Scientist: The surface this minibinder covers takes in a strand edge, a helix and nearby loops of a bacterial FAS1-like dehydratase domain-containing protein.

The target sequence is: MTLITDRLRAAIGVWHEQDGPVFPIDSSDIRRWAIATYWPQQPPRLFWDEDYARTTRWGGVIAPDDFNPFAWPIQPPDAGPAQYALPQPGEPGQRVLNGGVEFTFGEPMRPGDLITGRWRIKEATEREGRLGQMLYVRLERELRNQRGEIVRTRIDTLIRY

The starting binder is: RKRKMKMNNKEFKKKAKEKLKTMAKYLGIPDELVDEFVDDLADTISFDDFMVLIFFLYEIIKD

Here is the predicted structure of the unmutated complex.
Amino acid sequence: MTLITDRLRAAIGVWHEQDGPVFPIDSSDIRRWAIATYWPQQPPRLFWDEDYARTTRWGGVIAPDDFNPFAWPIQPPDAGPAQYALPQPGEPGQRVLNGGVEFTFGEPMRPGDLITGRWRIKEATEREGRLGQMLYVRLERELRNQRGEIVRTRIDTLIRY
Amino acid sequence: RKRKMKMNNKEFKKKAKEKLKTMAKYLGIPDELVDEFVDDLADTISFDDFMVLIFFLYEIIKD
Repeated sequence: MTLITDRLRAAIGVWHEQDGPVFPIDSSDIRRWAIATYWPQQPPRLFWDEDYARTTRWGGVIAPDDFNPFAWPIQPPDAGPAQYALPQPGEPGQRVLNGGVEFTFGEPMRPGDLITGRWRIKEATEREGRLGQMLYVRLERELRNQRGEIVRTRIDTLIRY
Repeated sequence: RKRKMKMNNKEFKKKAKEKLKTMAKYLGIPDELVDEFVDDLADTISFDDFMVLIFFLYEIIKD
């Protein structure tokens, strides 16, 4: 039995742009993110202390690796990458597992940056496992700054069986 | 050379348990309940879902 449907096959490779308006990153966005995610520890000074950050090789505050510049959208996005990878009713492989994530980091995100994003189903592969056929769907997200530089690439693996 | 970070399901569960136990102490939730919660859900929820949960807990704790 193949788990790859015509719907999934047609979705492979198709890029989708991040919905909604793009706002410049504010230093307070970075600071608040770091405060919440490091709680109850003080976040590294690089993420909130302008005077300290100026002395580093970065020359200023930068966002931490896990910063999501799209965390508070003006409206719910129409679609995310998972919507295309998750099974629809009646499709094979209704059971879902988290298969992990891989980040590749480029230029740091900085206050004032305009970050745009796009995503796609990068690939879908089937493997025979101990429990039968396993479908691995890889979701790719790519973020770029206003100079066209990649700041982060991310691949999530969704497993269906 | 570009820096990479990879986290499989096992590593995700470990990090989620550590972070959620740290935050859940401020709400009086025992470690055992956090372990059960993560074991039940971490196989299926995404990294983004987990991050949303962290922000939700932070908003509750800071009040």

How do they meet?

Colleague: The binder's strand pairs with target V101, F103 and F105, while its first and third helices lie against the region around target W39. All structures and outcomes here are model predictions, with no experiment behind them.

Scientist: Is the binder's T44Y variant predicted to be affinity-enhancing, affinity-reducing or neutral?

Colleague: Neutral, so the start remains the running best. In the second helix, threonine only grazes target V96 and N98, and tyrosine grazes V96. The larger ring seems to find little to hold.

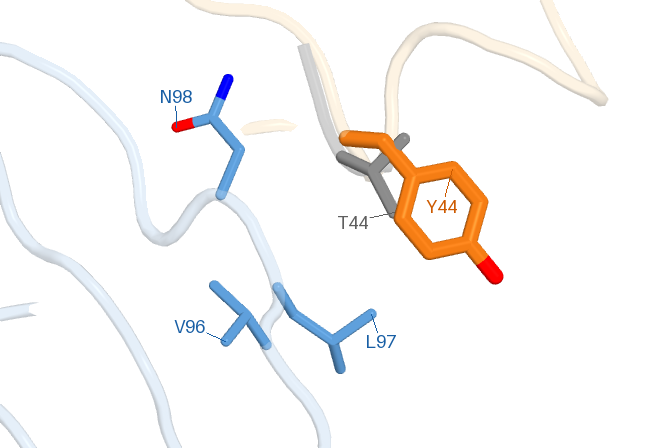
T44Y near target V96, L97 and N98, with the old side chain gray, the new one orange and target residues blue. These views use one predicted model apiece and draw its polar contacts as dashes; a bond that most other predictions lack is treated as absent in the text.

Scientist: Do K4G and A42H bring about stronger binding than the running best?

Colleague: No, predicted binding weakens greatly, and both are dropped. Binder K4, in the strand, had a salt bridge to target E102 and lay against T104, while binder A42, in the second helix, skimmed target N98. The variant cannot be placed reliably, so its contacts offer no explanation.

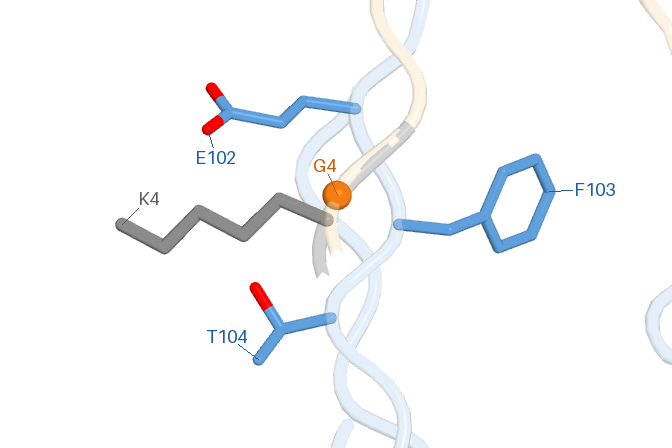
K4G beside target E102, F103 and T104.

Scientist: Do M5L, D48E, V52T and K62F make the binder stick better?

Colleague: Yes, they improve predicted binding, and this becomes the running best. In the strand, L5 keeps methionine's backbone hydrogen bond and packing with target F103. In the third helix, D48 paired with target R141 and R154; the longer E48 pairs with R152 and R154 and rests against F103 and R154. Two previously unengaged positions in that helix join in: T52 hydrogen-bonds to target N68, and F62 meets target W39. Other contacts come and go, and no single mutation can take the credit.

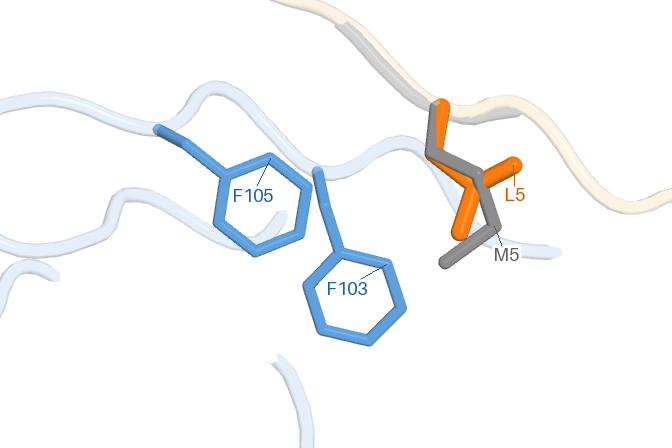
M5L beside target F103 and F105.

Scientist: How would you classify S46A?

Colleague: Affinity-reducing in the prediction, so serine stays. Either residue in this binder loop only brushes target R154 and D156, and binder D49 even gains a salt bridge to R154. The hydroxyl may matter in these charged surroundings, but the contacts don't establish that.

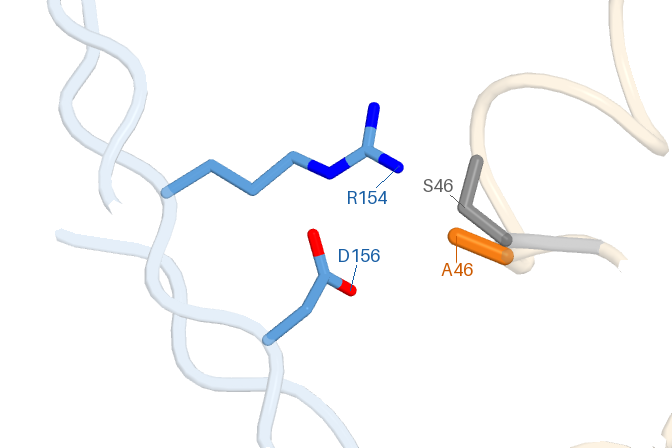
S46A beside target R154 and D156.

Scientist: Does M23F give stronger binding than the running best?

Colleague: Yes, stronger binding is predicted, and F23 is carried forward. Both side chains reach from the first helix to target W39, but an aromatic ring plausibly fits tryptophan better than flexible methionine does. Binder K19 also regains a hydrogen bond to the W39 backbone.

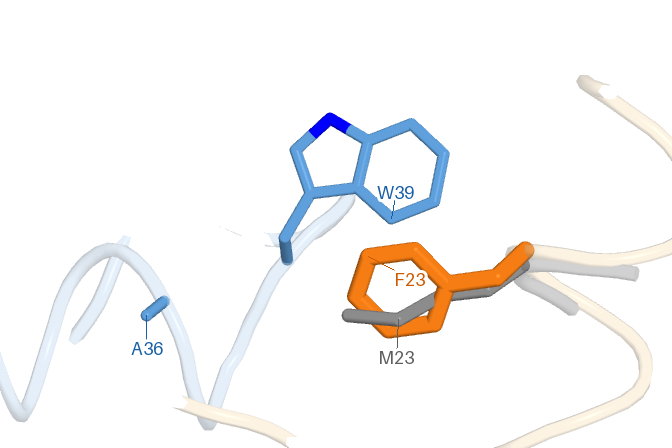
M23F beside target A36 and W39.

Scientist: In your view, do R3E and S46Y help the binder stick?

Colleague: No, they make modelled binding far worse and are discarded. Binder E3 keeps the strand's backbone bond to target F105, but loses arginine's packing there and its salt bridge to target D65, which glutamate may repel. Binder S46, which now hydrogen-bonds to target R154, gives way to a tyrosine touching target N98 and D156 and bonding to the T157 backbone. Either mutation could be costly.

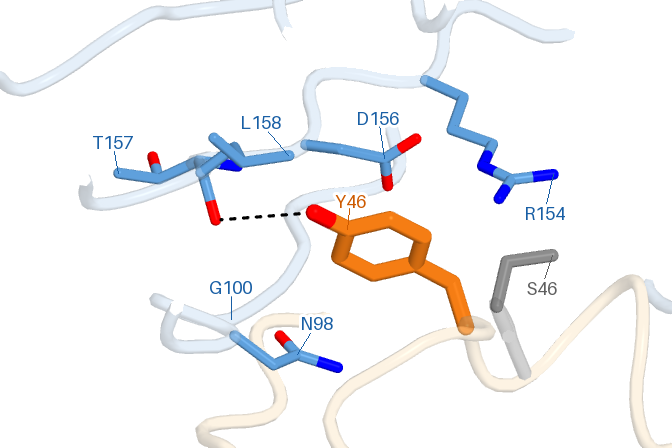
S46Y among target N98, G100, R154, D156, T157 and L158.

Scientist: Classify the variant combining K2R, K4L, N9L and F62L.

Colleague: Affinity-reducing, as computed, so none is kept. Just before the strand, R2 extends lysine's contact with target T104 to F105, G106 and I150. L9, in the first helix, still touches target N98, and L62 still touches target W39. However, L4 gives up the salt bridge to target E102. That loss or the missing ring at binder position 62 might outweigh the added contacts.

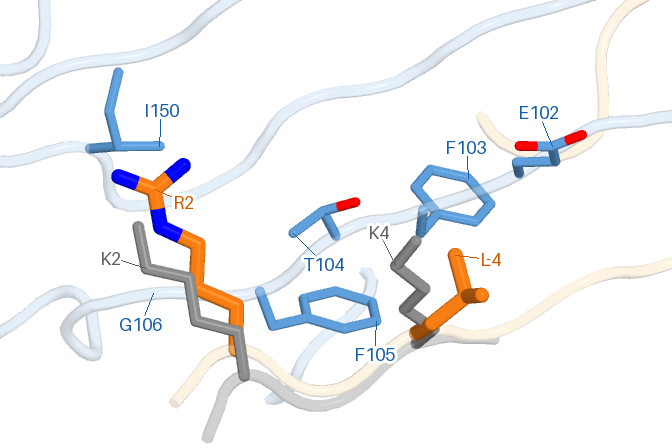
K2R and K4L beside target E102 through G106 and I150.

Scientist: Do R3L and K19L bring about stronger binding?

Colleague: No, predicted binding weakens, and the running best stands. L3 loses arginine's salt bridge to target D65 and backbone bond to F105. In the first helix, K19 hydrogen-bonded to the backbone of target T37 and W39, whereas L19 merely skims T37. Both sites lose polar interactions, a likely cost.

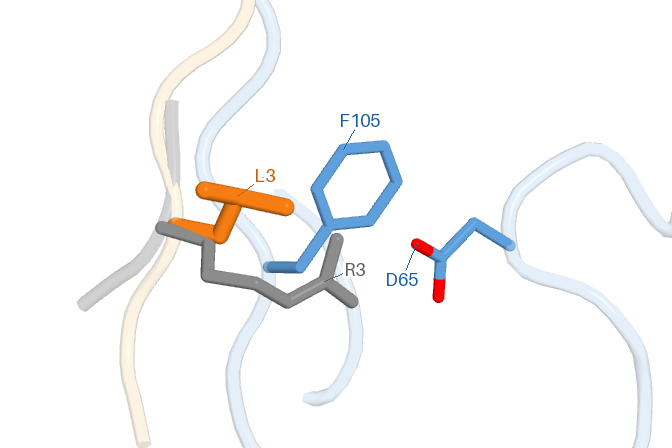
R3L beside target D65 and F105.

Scientist: Does A42V make the binder stick better?

Colleague: No, expected binding stays roughly where it was, and alanine remains. Both residues hydrogen-bond to target N98 through their backbone, which may explain why a slightly larger side chain matters little.

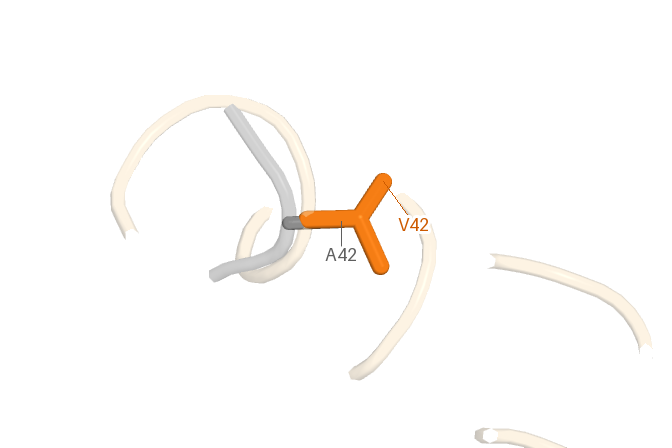
A42V, with no target residue close enough to draw.

Scientist: Are K2P and T22P together enhancing, reducing or neutral?

Colleague: Affinity-enhancing in the prediction, and both enter the running best. P2 lies against target T104 as lysine did, and P22, in the first helix, against target W39 and P40 as threonine did. Binder K19 loses its bond to the W39 backbone, so the contacts don't explain the gain. Proline restricts the backbone and might favor a useful local shape at either site.

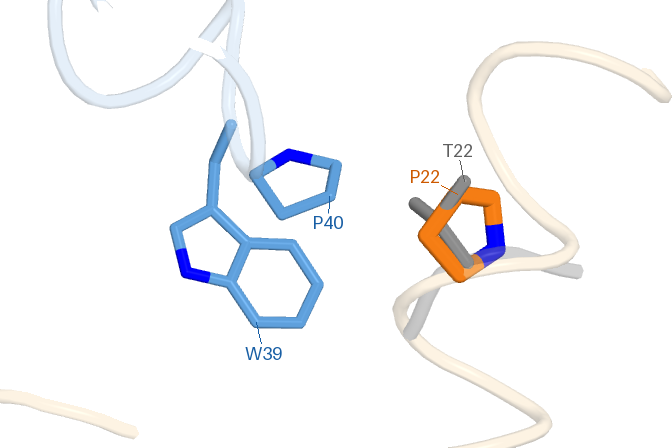
T22P beside target W39 and P40.

Scientist: Does pairing K4G with T44Y strengthen binding?

Colleague: No; predicted binding about matches the running best, so neither is adopted. G4 loses the salt bridge to target E102, and binder position 44 makes no lasting contact before or after. New contacts with target V101, N98 and L97 may compensate. This casts suspicion on A42H in the earlier K4G variant, although the surrounding design has changed.

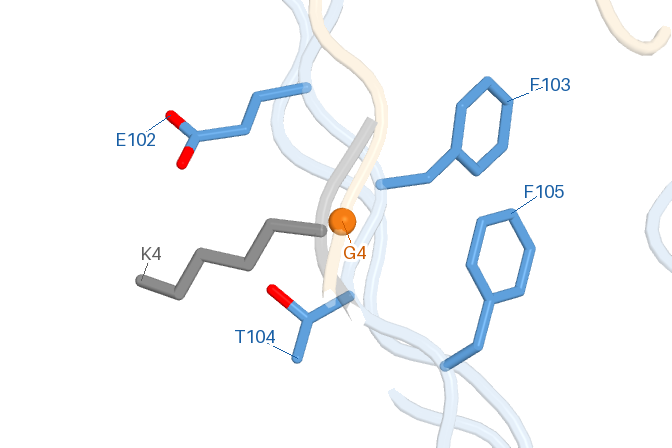
K4G beside target E102, F103, T104 and F105.

Scientist: Would N8H make it hold the target better?

Colleague: No, it makes computed binding worse, so asparagine stays. Both residues, in the loop after the binder's strand, scarcely reach target G100. Neighboring binder N9 loses its packing against target N98, so the effect may be indirect.

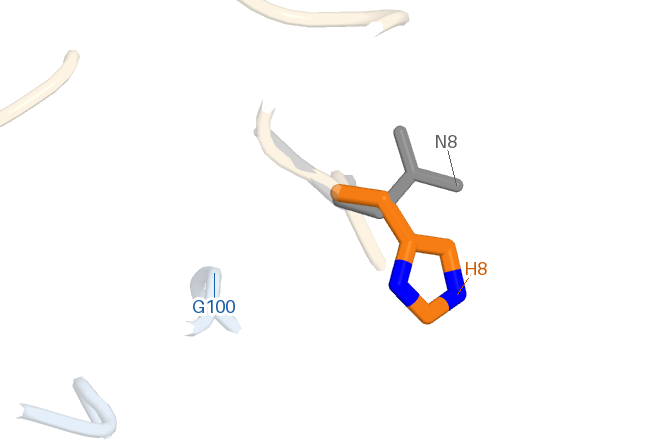
N8H beside target G100.

Scientist: How do you classify N9L alone?

Colleague: Neutral for predicted affinity, and it is not kept. Leucine rests against target N98 just as asparagine does, suggesting that this contact doesn't require the binder's amide group.

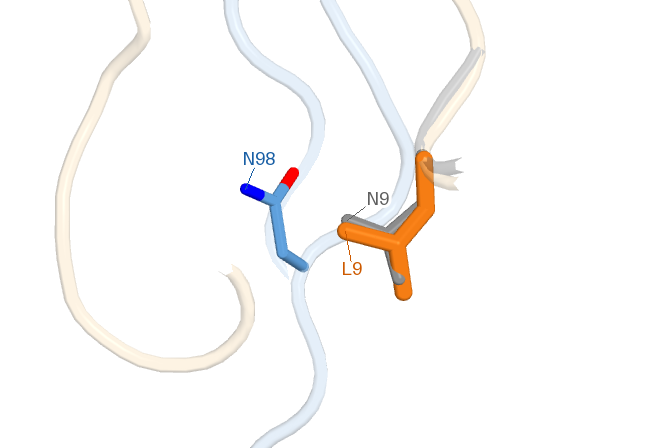
N9L beside target N98.

Scientist: Do R3S and M7E produce stronger binding than the running best?

Colleague: No, modelled binding weakens, and both are dropped. These strand positions keep their backbone bonds to target F105 and V101, respectively, but S3 lacks arginine's salt bridge to target D65 and packing against F105. That echoes the other replacements of binder R3, though the new charge at E7 could contribute.

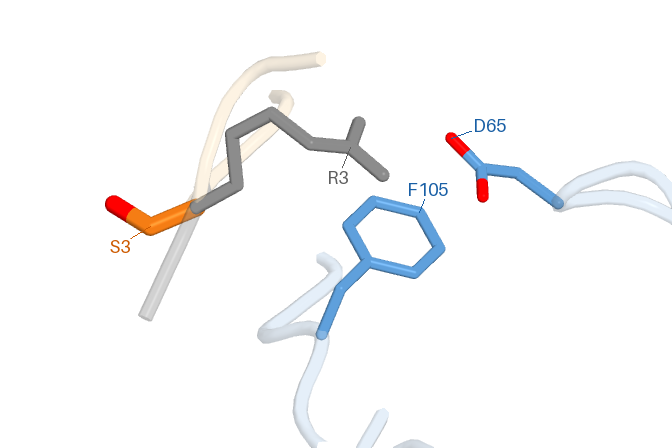
R3S beside target D65 and F105.

Scientist: Does F47Y improve the binder's grip?

Colleague: No, predicted binding stays about the same, and phenylalanine remains. In the third helix, F47 has no persistent contact in the running best, while tyrosine meets target F103. The added contact apparently brings little net benefit.

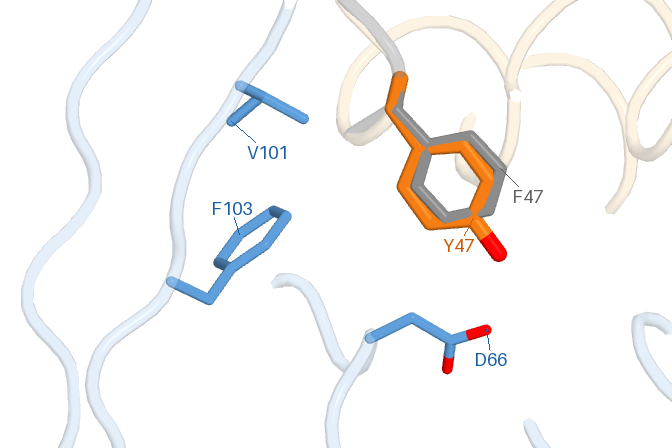
F47Y beside target D66, V101 and F103.

Scientist: Which class fits K4T, F23Y, A42L and F62V together?

Colleague: Strongly affinity-reducing, by prediction, so all are discarded. T4 still touches target T104 but loses the E102 salt bridge, and L42 keeps its backbone bond to target N98. Y23 and V62 both still meet target W39, and Y23 adds a hydrogen bond to the target A36 backbone. Binder L5 loses its packing with target F103. A poorer fit around W39 is plausible, but no mutation is isolated.

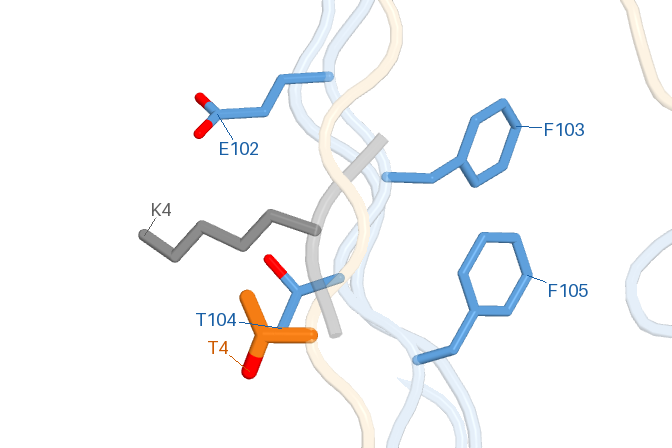
K4T beside target E102, F103, T104 and F105.

Scientist: Do R3I, F23I, F55A and Y58I bring about stronger binding?

Colleague: No, predicted binding weakens sharply, and the running best stands. No dependable bound arrangement emerges, leaving only the old contacts as evidence. Binder R3 held target D65 and F105, and binder F23 met target W39. In the third helix, F55 lay against target R32, W33, A36 and W72, and Y58 against target I35, A36 and W39. Removing these rings probably strips away much of the packing surface.

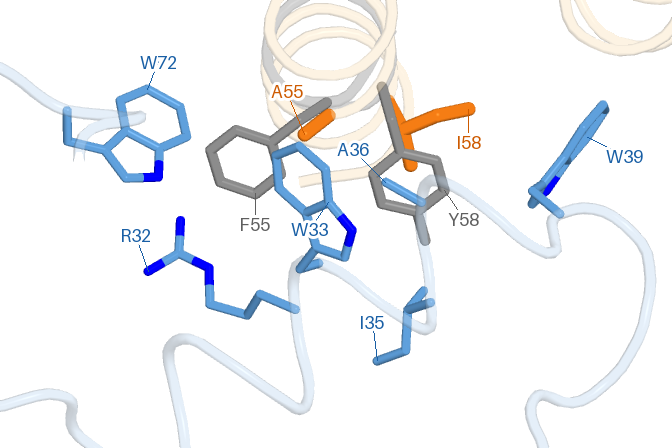
F55A and Y58I among target R32, W33, I35, A36, W39 and W72.

Scientist: Does I60A make the binder stick better?

Colleague: No, expected binding hardly moves, and isoleucine stays. Neither residue at this third-helix position engages the target consistently, which probably explains the tolerance.

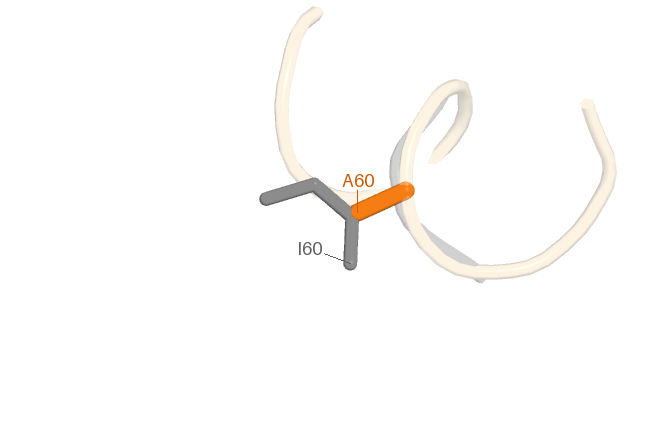
I60A, with no target residue near enough to show.

Scientist: Which design is best overall?

Colleague: The one carrying K2P, M5L, T22P, M23F, D48E, V52T and K62F. It is predicted to bind far better than the start, with a confidently modelled interface.

Its sequence is: RPRKLKMNNKEFKKKAKEKLKPFAKYLGIPDELVDEFVDDLADTISFEDFMTLIFFLYEIIFD

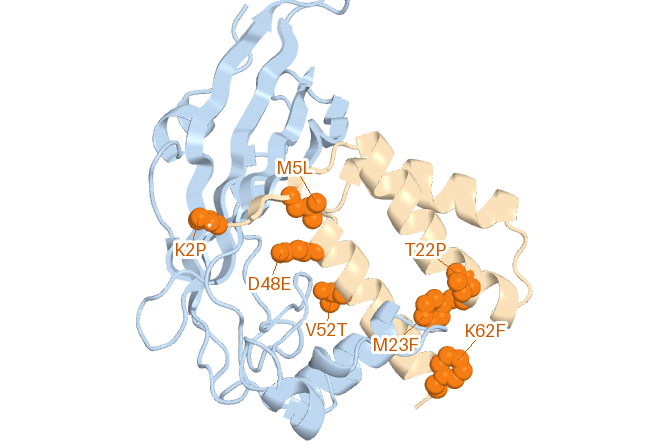
The whole final complex, with the target pale blue, the binder pale orange and side chains that differ from the start as orange spheres.

Scientist: What does this target want from a binder?

Colleague: The predictions favor a strand paired with target V101, F103 and F105, with arginine at binder position 3 reaching target D65. They favor aromatic binder residues F23, Y58 and F62 around target W39, with P22 alongside, and binder F55 against the target's helix and W72. Polar contacts complete the interface: binder E48 faces target R141, R152 and R154, while the small hydroxyl residues at binder positions 46 and 52 bond to target R154 and N68, respectively.

They disfavor S46A and N8H, each harmful alone. Every variant that replaces binder R3 or removes rings around target W39 also fares worse, though always with several mutations at once. The substitutions tried at binder positions 44, 47 and 60 bring no predicted gain, even when one adds a contact.